# Substitutions in a minibinder against an ArsR family regulator

The starting design is a 66-residue minibinder that lays two helices against an ArsR family transcriptional regulator from Micrococcales. All structures and binding effects described here are computed, and none is a laboratory measurement.

Target sequence: MTWSTMESGEVGQNGTMPRYVRPPHDELVEAAIDAFGNRARVAILRHVRENGPCTRADIATALGIAPPTASNHLAALESAGLIVSAPPRSEARSGQWVRYTDIPERITELFVALGGFLGQSEP

Starting design: DSTDATVDALLDAAEGLVEVVKIIAALYGGDDDDDDIDPATREALLEKARKLWKAFLKKLKKKKKS

The two are predicted to dock like this:
């Protein structure tokens, strides 16, 4: 059963689903926009890839951003599965250094999702 | 490894990536906001995004060719 089949219970013009309406697995496109549409987040990804494992302090210093700003970006990137902390941030004790590495499979997956979004339209 | 090289090239071209992704964000969210994207504007944005994406992919392939 495919999501491209007409859905019952929908109230609309012709029951035709608009191309830009989010289907259930648009999470990849949303995650890609959240991560790749932000210069600081892309810069952090690049830094972690080139210099990982690295700490929040390393990242904040290298990019010239405040530590709380770096923490916000790192949390978003980790939530999207683009980086991972060691030890896991949820298990890190107060004062324990957490180091980040990138997840290249996930980066590629989100990149492919963006290409798929663009390929769904036609001239 | 080809995955590592692709990710390196992707992140190295960050300015172009962010630019195209911002256009994708506008296309993605335009349905529910205020319904203000007319068909001609939507087509122009989509064409621009596709052109930038194609140029970006060409850069990735060029790096892999080395």
């Amino acid at each position: 059963m495919t999501w491209s089949t007409m859905e019952s219970g929908e109230v609309g013009q012709n029951g035709t689903m608009p191309r830009y309406v989010r289907p259930p697995h648009d999470e990849l496109v949303e995650a890609a926009i959240d991560a790749f549409g932000n210069r600081a987040r892309v810069a952090i990804l690049r830094h972690v890839r080139e210099n990982g494992p690295c700490t929040r302090a390393d990242i904040a210093t290298a990019l010239g951003i405040a530590p709380p700003t770096a923490s916000n970006h790192l949390a978003a990137l980790e939530s999207a599965g683009l980086i991972v902390s060691a030890p896991p941030r949820s298990e890190a004790r107060s004062g324990q250094w957490v180091r980040y590495t990138d997840i290249p499979e996930r980066i590629t997956e989100l990149f492919v999702a963006l290409g798929g979004f663009l390929g769904q339209s036609e001239p | 490894d080809s995955t590592d090289a692709t990710v390196d090239a992707l992140l190295d071209a960050a300015e172009g990536l962010v630019e195209v992704v911002k256009i994708i964000a506008a296309l993605y969210g335009g349905d529910d906001d205020d319904d203000d994207i007319d068909p001609a504007t939507r087509e122009a944005l989509l064409e621009k995004a596709r052109k930038l994406w194609k140029a970006f992919l060409k850069k990735l392939k060029k790096k892999k060719k080395s």

Binder helix 1 runs from target P104, past the basic residues R49 and R46, to a largely nonpolar surface formed by I33, F36, L114 and F117. Helix 2 covers target F111 and L118. Each round applies a set of substitutions to the current lead, the best design so far, and compares the variant with it.

## Round 1. D8N and D12Y

In helix 1, binder D8 and D12 form salt bridges with target R49 and R46, respectively. When D8N and D12Y are modeled, the stability of the complex is essentially unaffected.

N8 hydrogen-bonds to R49, while Y12 only grazes R46. Neither salt bridge appears essential, perhaps because exposed charges are well solvated anyway. The starting design remains the current lead.

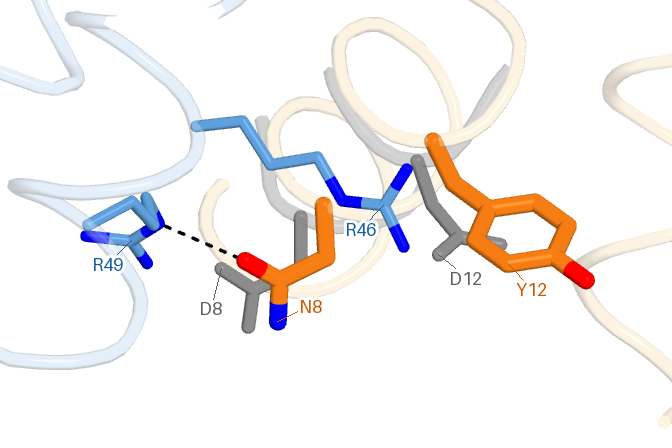
D8N and D12Y beside target R46 and R49, with old side chains in gray, new ones in orange and target residues in blue. Dashes in these pictures mark polar contacts in a single prediction; only those that persist from model to model count as bonds in the text.

## Round 2. K22R and R42K

Binder K22 in helix 1 brushes target G37, and R42 in helix 2 has no stable target contact. The predicted affinity of the K22R/R42K variant roughly matches that of the current lead.

R22 hydrogen-bonds to the G37 backbone, and K42 lightly touches target Y20. Both exchanges preserve charge, which may explain the lack of effect. Neither is kept.

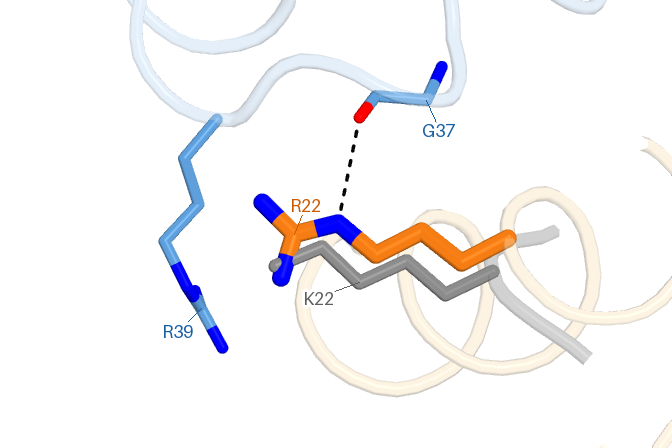
K22R with target G37 and R39.

## Round 3. D31S and L57M

Binder D31, late in helix 1, makes marginal contact with target V21, while L57 in helix 2 rests on target F111. In silico, D31S with L57M should not appreciably alter affinity.

S31 has no persistent partner, and M57 still covers F111, suggesting that another flexible, nonpolar side chain can serve there. The current lead stands.

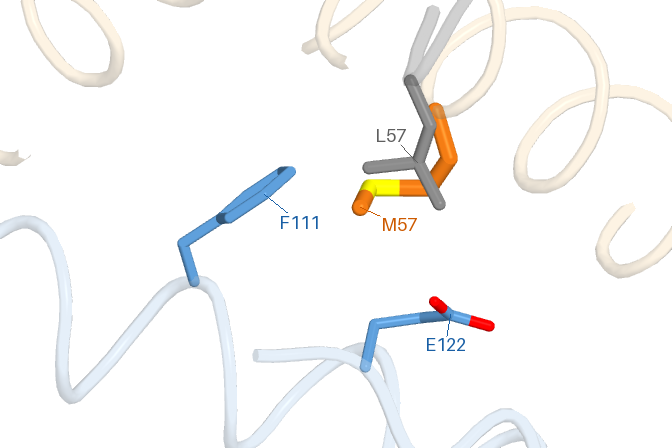
L57M with target F111 and E122.

## Round 4. T3I and K22Q

Binder T3, at the start of helix 1, lies against target P104, and K22 skims target G37. The predicted binding call for T3I with K22Q is a gain.

I3 offers the proline ring a fully nonpolar partner. Q22 packs against G37, hydrogen-bonds to its backbone and removes a positive charge near target R39. Either substitution could be responsible, and both enter the current lead.

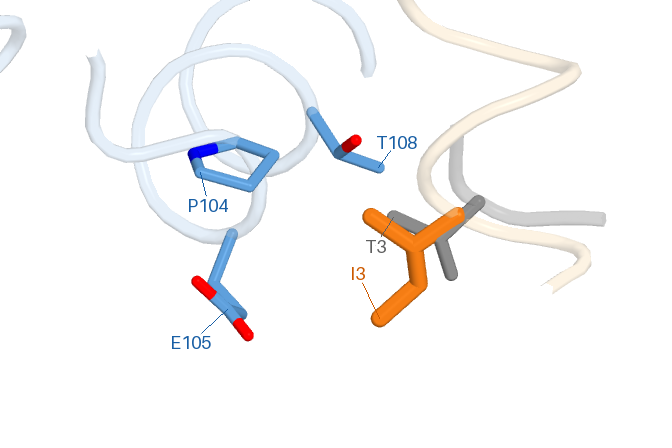
T3I with target P104, E105 and T108.

## Round 5. V21I and R50K

Binder V21 in helix 1 sits against target I33, F36 and G37. In helix 2, R50 hydrogen-bonds to the backbone of target L118 and S121 and contacts L118 and E122. With V21I and R50K, the modeled complex seems more loosely bound.

I21 additionally reaches target L114, but K50 loses the hydrogen bonds and only brushes L118 and Q120. Crowding at position 21 or poorer anchoring at 50 could explain the loss. Both are discarded.

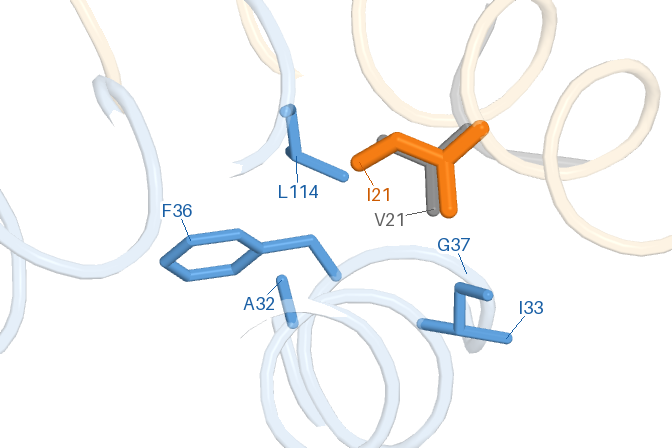
V21I with target A32, I33, F36, G37 and L114.

## Round 6. D12E and D31Q

Binder D12 pairs with target R46 but lies near the like-charged target E50. In the current lead, binder D31 forms a salt bridge with target R22. When D12E and D31Q are modeled, the complex is stabilized.

Both salt bridges disappear: E12 only grazes R46, and Q31 grazes target F117. Binder A49 now contacts target L118. Relief of repulsion from E50 may contribute, but the contacts offer no clear explanation. Both substitutions are carried forward.

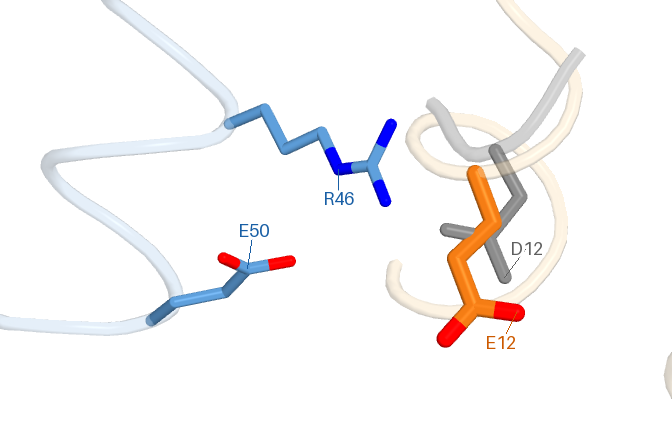
D12E with target R46 and E50.

## Round 7. L17Y and I24V

In helix 1, binder L17 contacts target F36 and F111, and I24 nestles among target I33, L114, F117 and L118. The L17Y/I24V variant has a predicted affinity far below that of the current lead.

Y17 loses F36, and the shorter V24 no longer reaches L114. Both changes plausibly spoil the fit at the nonpolar center of the interface, and neither is retained.

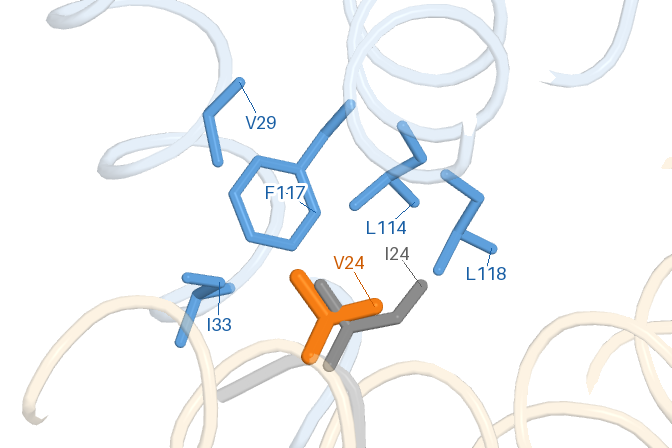
I24V with target V29, I33, L114, F117 and L118.

## Round 8. E15D, K48E and L60I

Binder E15 in helix 1 lightly touches target R39. In helix 2, K48 has no lasting target contact and L60 lies on target F111. In silico, E15D, K48E and L60I together should leave affinity about the same.

D15 forms a salt bridge with R39, E48 stays clear of the target, and I60 keeps F111. The added ion pair brings no evident net benefit, and the current lead is unchanged.

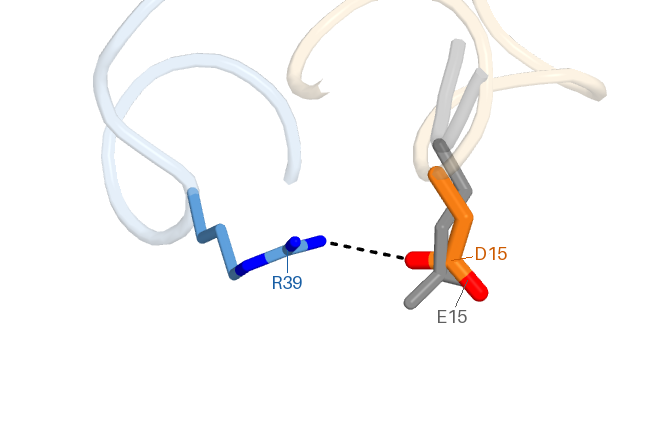
E15D with target R39.

## Round 9. I3A and Q31E

Binder I3 rests on target P104, and Q31 makes slight contact with target F117. The computed binding call for I3A with Q31E is a loss.

A3 gives up P104 and merely brushes target T108, while E31 finds no stable partner. Lost nonpolar contact is a likely cause, although the returning negative charge at 31 cannot be excluded. I3 and Q31 stay.

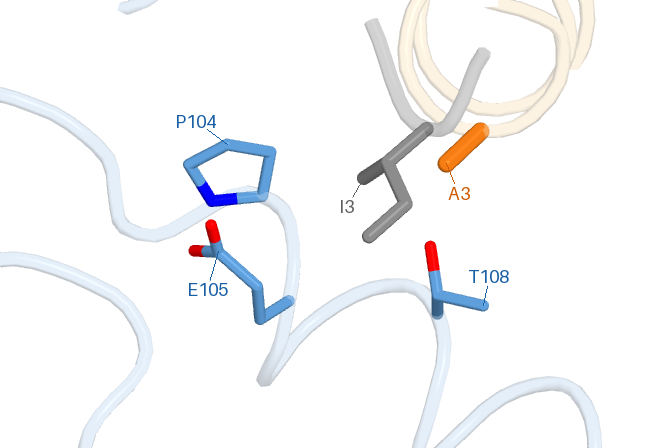
I3A with target P104, E105 and T108.

## Round 10. A14W, V21Q and R50S

In helix 1, binder A14 contacts target V42, and V21 contacts target I33, F36 and G37. Binder R50 holds the target L118 backbone and lies against L118 and Q120. With A14W, V21Q and R50S, the modeled complex seems much more loosely bound.

W14 reaches target F36, V42, F111 and L114, but the binder shifts, and its L17 loses F36 and F111. Q21 only grazes F36 and R39, while S50 keeps just the hydrogen bond. The bulky indole may displace helix 1, and polar glutamine probably suits its nonpolar site poorly. The variant is dropped.

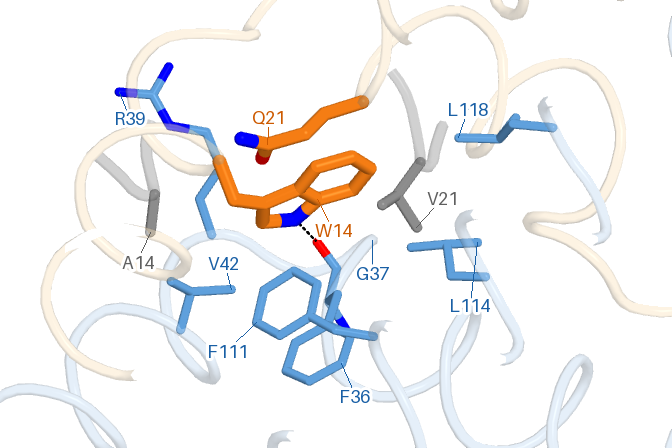
A14W and V21Q with target F36, G37, R39, V42, F111, L114 and L118.

## Round 11. I24E and Y28F

Binder I24 occupies the pocket formed by target I33, L114, F117 and L118. One turn along, Y28 contacts target D26, V29, E30, I33 and F117 and hydrogen-bonds to E30. When I24E and Y28F are modeled, the complex is strongly destabilized.

No reliable binding arrangement emerges, so new contacts cannot be assigned. Burying a carboxylate in a nonpolar pocket is a likely penalty, though F28 also lacks the hydroxyl that bonded to E30. Neither is kept.

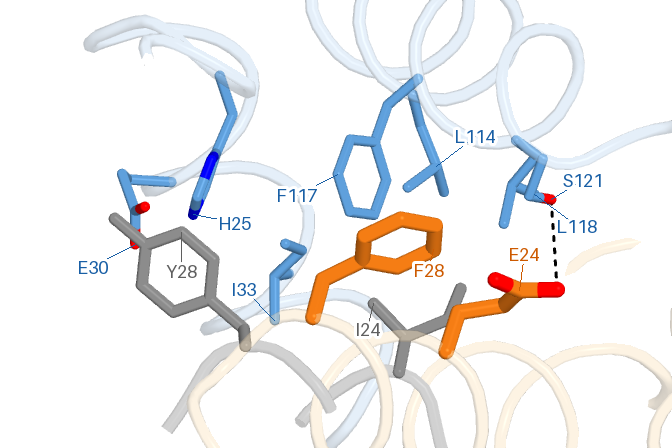
I24E and Y28F with target H25, E30, I33, L114, F117, L118 and S121.

## Round 12. W53F and K54R

In helix 2, binder W53 covers target F111, L114, G115, L118 and Q120, and K54 skims Q120. The W53F/K54R variant is about level with the current lead in predicted affinity.

F53 retains these partners except L114, and R54 remains peripheral. A smaller aromatic ring appears sufficient here. The variant is not adopted.

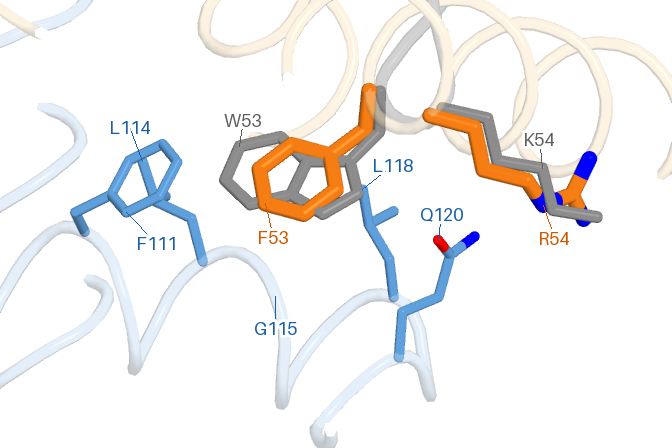
W53F and K54R with target F111, L114, G115, L118 and Q120.

## Round 13. E15W and V21M

Binder E15 brushes target R39, and V21 fits against target I33, F36 and G37. In silico, E15W with V21M should lower affinity sharply.

W15 lies against R39 and M21 extends to target L114, but binder I24, L27 and A49 lose contact with target L114, F117 and L118, respectively. As with isoleucine, a larger residue at 21 may disturb neighboring packing, although W15 could share the blame. Both are discarded.

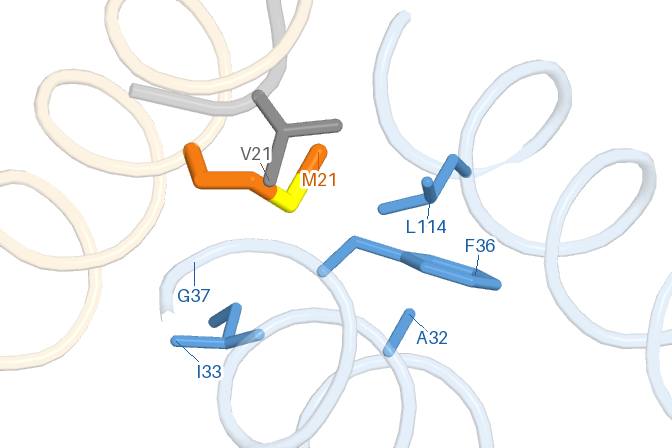
V21M with target A32, I33, F36, G37 and L114.

## Round 14. L10V and W53Y

Binder L10 in helix 1 and W53 in helix 2 both touch target F111, with W53 extending over L114, G115, L118 and Q120. The predicted binding call for L10V with W53Y is a loss.

Those contacts persist, and Y53 adds a hydrogen bond to the F111 backbone, so the contacts do not explain the result. Looser packing by valine or the cost of burying a hydroxyl could contribute. The current lead stands.

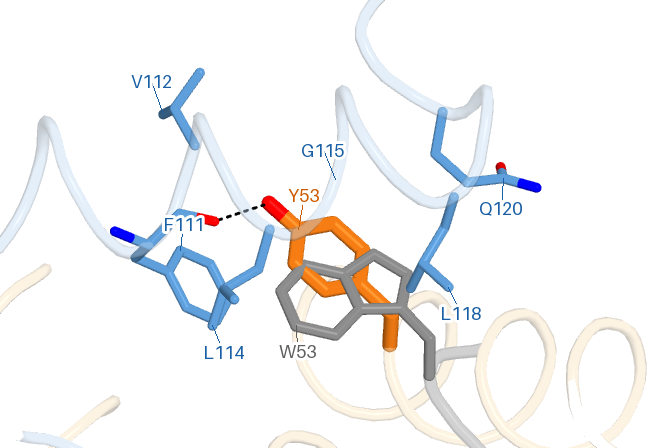
W53Y with target F111, V112, L114, G115, L118 and Q120.

## Round 15. L11Y and D32G

In helix 1, binder L11 lies against target L45, R46 and R49, while D32 has no regular target partner. With L11Y and D32G, the modeled complex seems less tightly bound.

Y11 adds target I107 and a backbone hydrogen bond with R46, but binder L17 loses target F111, and G32 makes no stable contact. The ring may fit poorly, or glycine may weaken the helix end. Neither is retained.

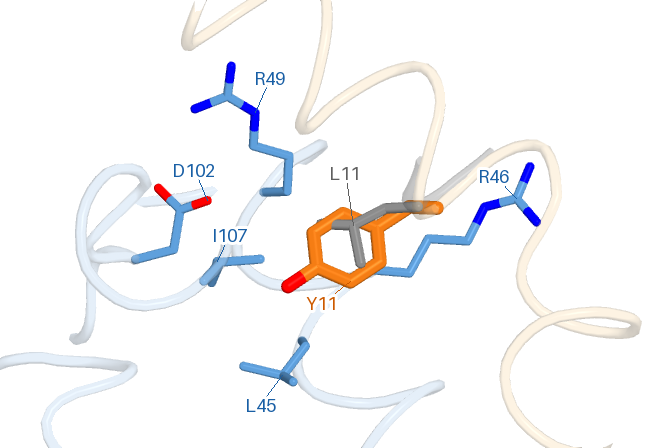
L11Y with target L45, R46, R49, D102 and I107.

## Round 16. L27Y and Y28R

Binder L27 in helix 1 rests on target F117. Its neighbor Y28 spans target D26, V29, I33 and F117 and hydrogen-bonds to E30. When L27Y and Y28R are modeled, the complex is about as stable as before.

Y27 keeps F117. R28 forms salt bridges with D26 and E30 and still touches V29 and F117. These ion pairs may offset lost packing, including that of binder I24 on target L114. The current lead is unchanged.

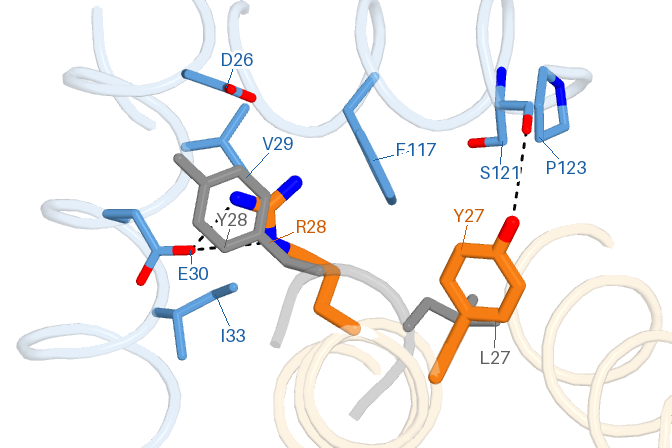
L27Y and Y28R with target D26, V29, E30, I33, F117, S121 and P123.

## Round 17. I24L and K54E

Binder I24 sits among target I33, L114, F117 and L118, and K54 lightly touches target Q120. Predicted affinity for the I24L/K54E variant falls far below that of the current lead.

L24 misses L114, and E54 has no stable contact. Binder A25 and L27 lose target I33 and F117, and binder Y28 loses its hydrogen bond to target E30. The pocket seems sensitive to shape as well as hydrophobicity, though the charge reversal at 54 may also matter. Both are dropped.

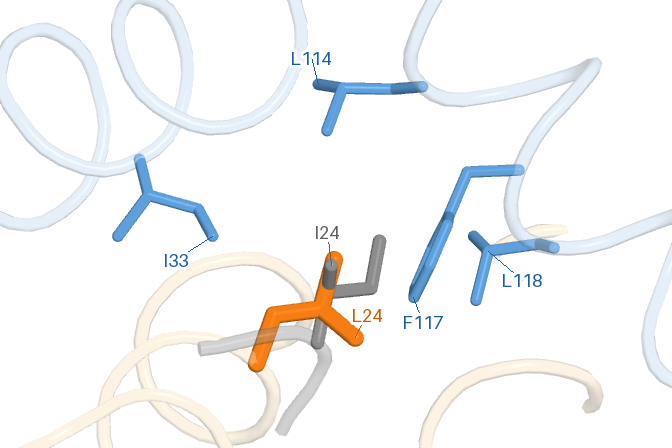
I24L with target I33, L114, F117 and L118.

## Round 18. R50Q, W53F and L60I

In helix 2, binder R50 contacts target L118 and Q120 and hydrogen-bonds to the L118 backbone. Binder W53 spans target F111, L114, G115, L118 and Q120, and L60 touches F111. In silico, R50Q, W53F and L60I together should raise affinity.

Q50 preserves the arginine's contacts and adds a backbone hydrogen bond with Q120, while F53 and I60 keep their predecessors' partners. W53F and L60I each appeared in neutral variants, which points toward Q50 without isolating it. All three enter the current lead.

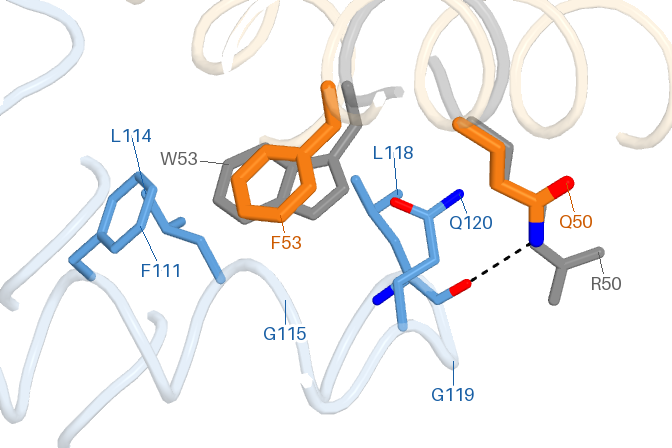
R50Q and W53F with target F111, L114, G115, L118, G119 and Q120.

## Round 19. A25G and L57V

Binder A25 in helix 1 contacts target I33, and L57 in helix 2 contacts target F111 and E122. With A25G and L57V, the modeled complex seems about as tightly bound.

G25 only grazes I33. V57 keeps F111 and, along with binder K61, touches target P123. Small losses and gains may cancel, and neither substitution is kept.

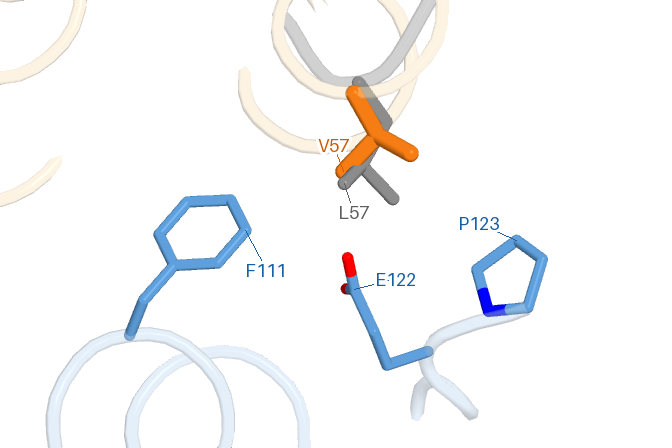
L57V with target F111, E122 and P123.

## The best design

The round 18 variant is best overall, with a confidently modeled interface and far better predicted binding than the start. It carries T3I, D12E, K22Q, D31Q, R50Q, W53F and L60I.

Final design: DSIDATVDALLEAAEGLVEVVQIIAALYGGQDDDDDIDPATREALLEKAQKLFKAFLKKIKKKKKS

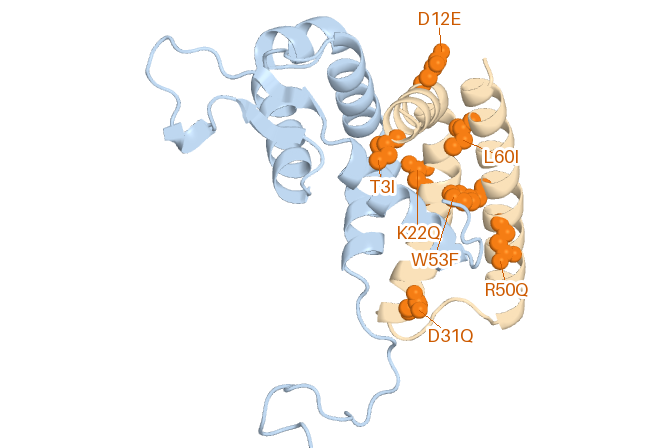
The whole final complex, with the target in pale blue, the binder in pale orange and side chains that differ from the start as orange spheres.

## What the predictions favor for this target

Because substitutions came in groups, these preferences are inferences. The predictions favor a closely fitted aliphatic core on helix 1: binder L17, V21 and I24 against target I33, F36, L114, F117 and L118. Every variant altering 21 or 24 loses predicted affinity, even with conservative replacements. Binder L10, L11 and a small residue at 14 are also best left in place.

On helix 2, the models favor phenylalanine or tryptophan at binder position 53 and nonpolar side chains at 56, 57 and 60 around target F111. At the edges, they favor binder I3 against target P104, and glutamines at 22 and 50 that hydrogen-bond to the target backbone at G37 and L118. Binder E12 and Q31 belong to an improved variant, for unclear reasons. Position 28 accepts tyrosine or arginine, both able to engage target E30.

The predictions argue against charge or extra bulk in the core, and against treating added contacts as evidence of improvement. Salt bridges to target R39, R46 and R49 appear to matter less than the fit of the nonpolar surfaces.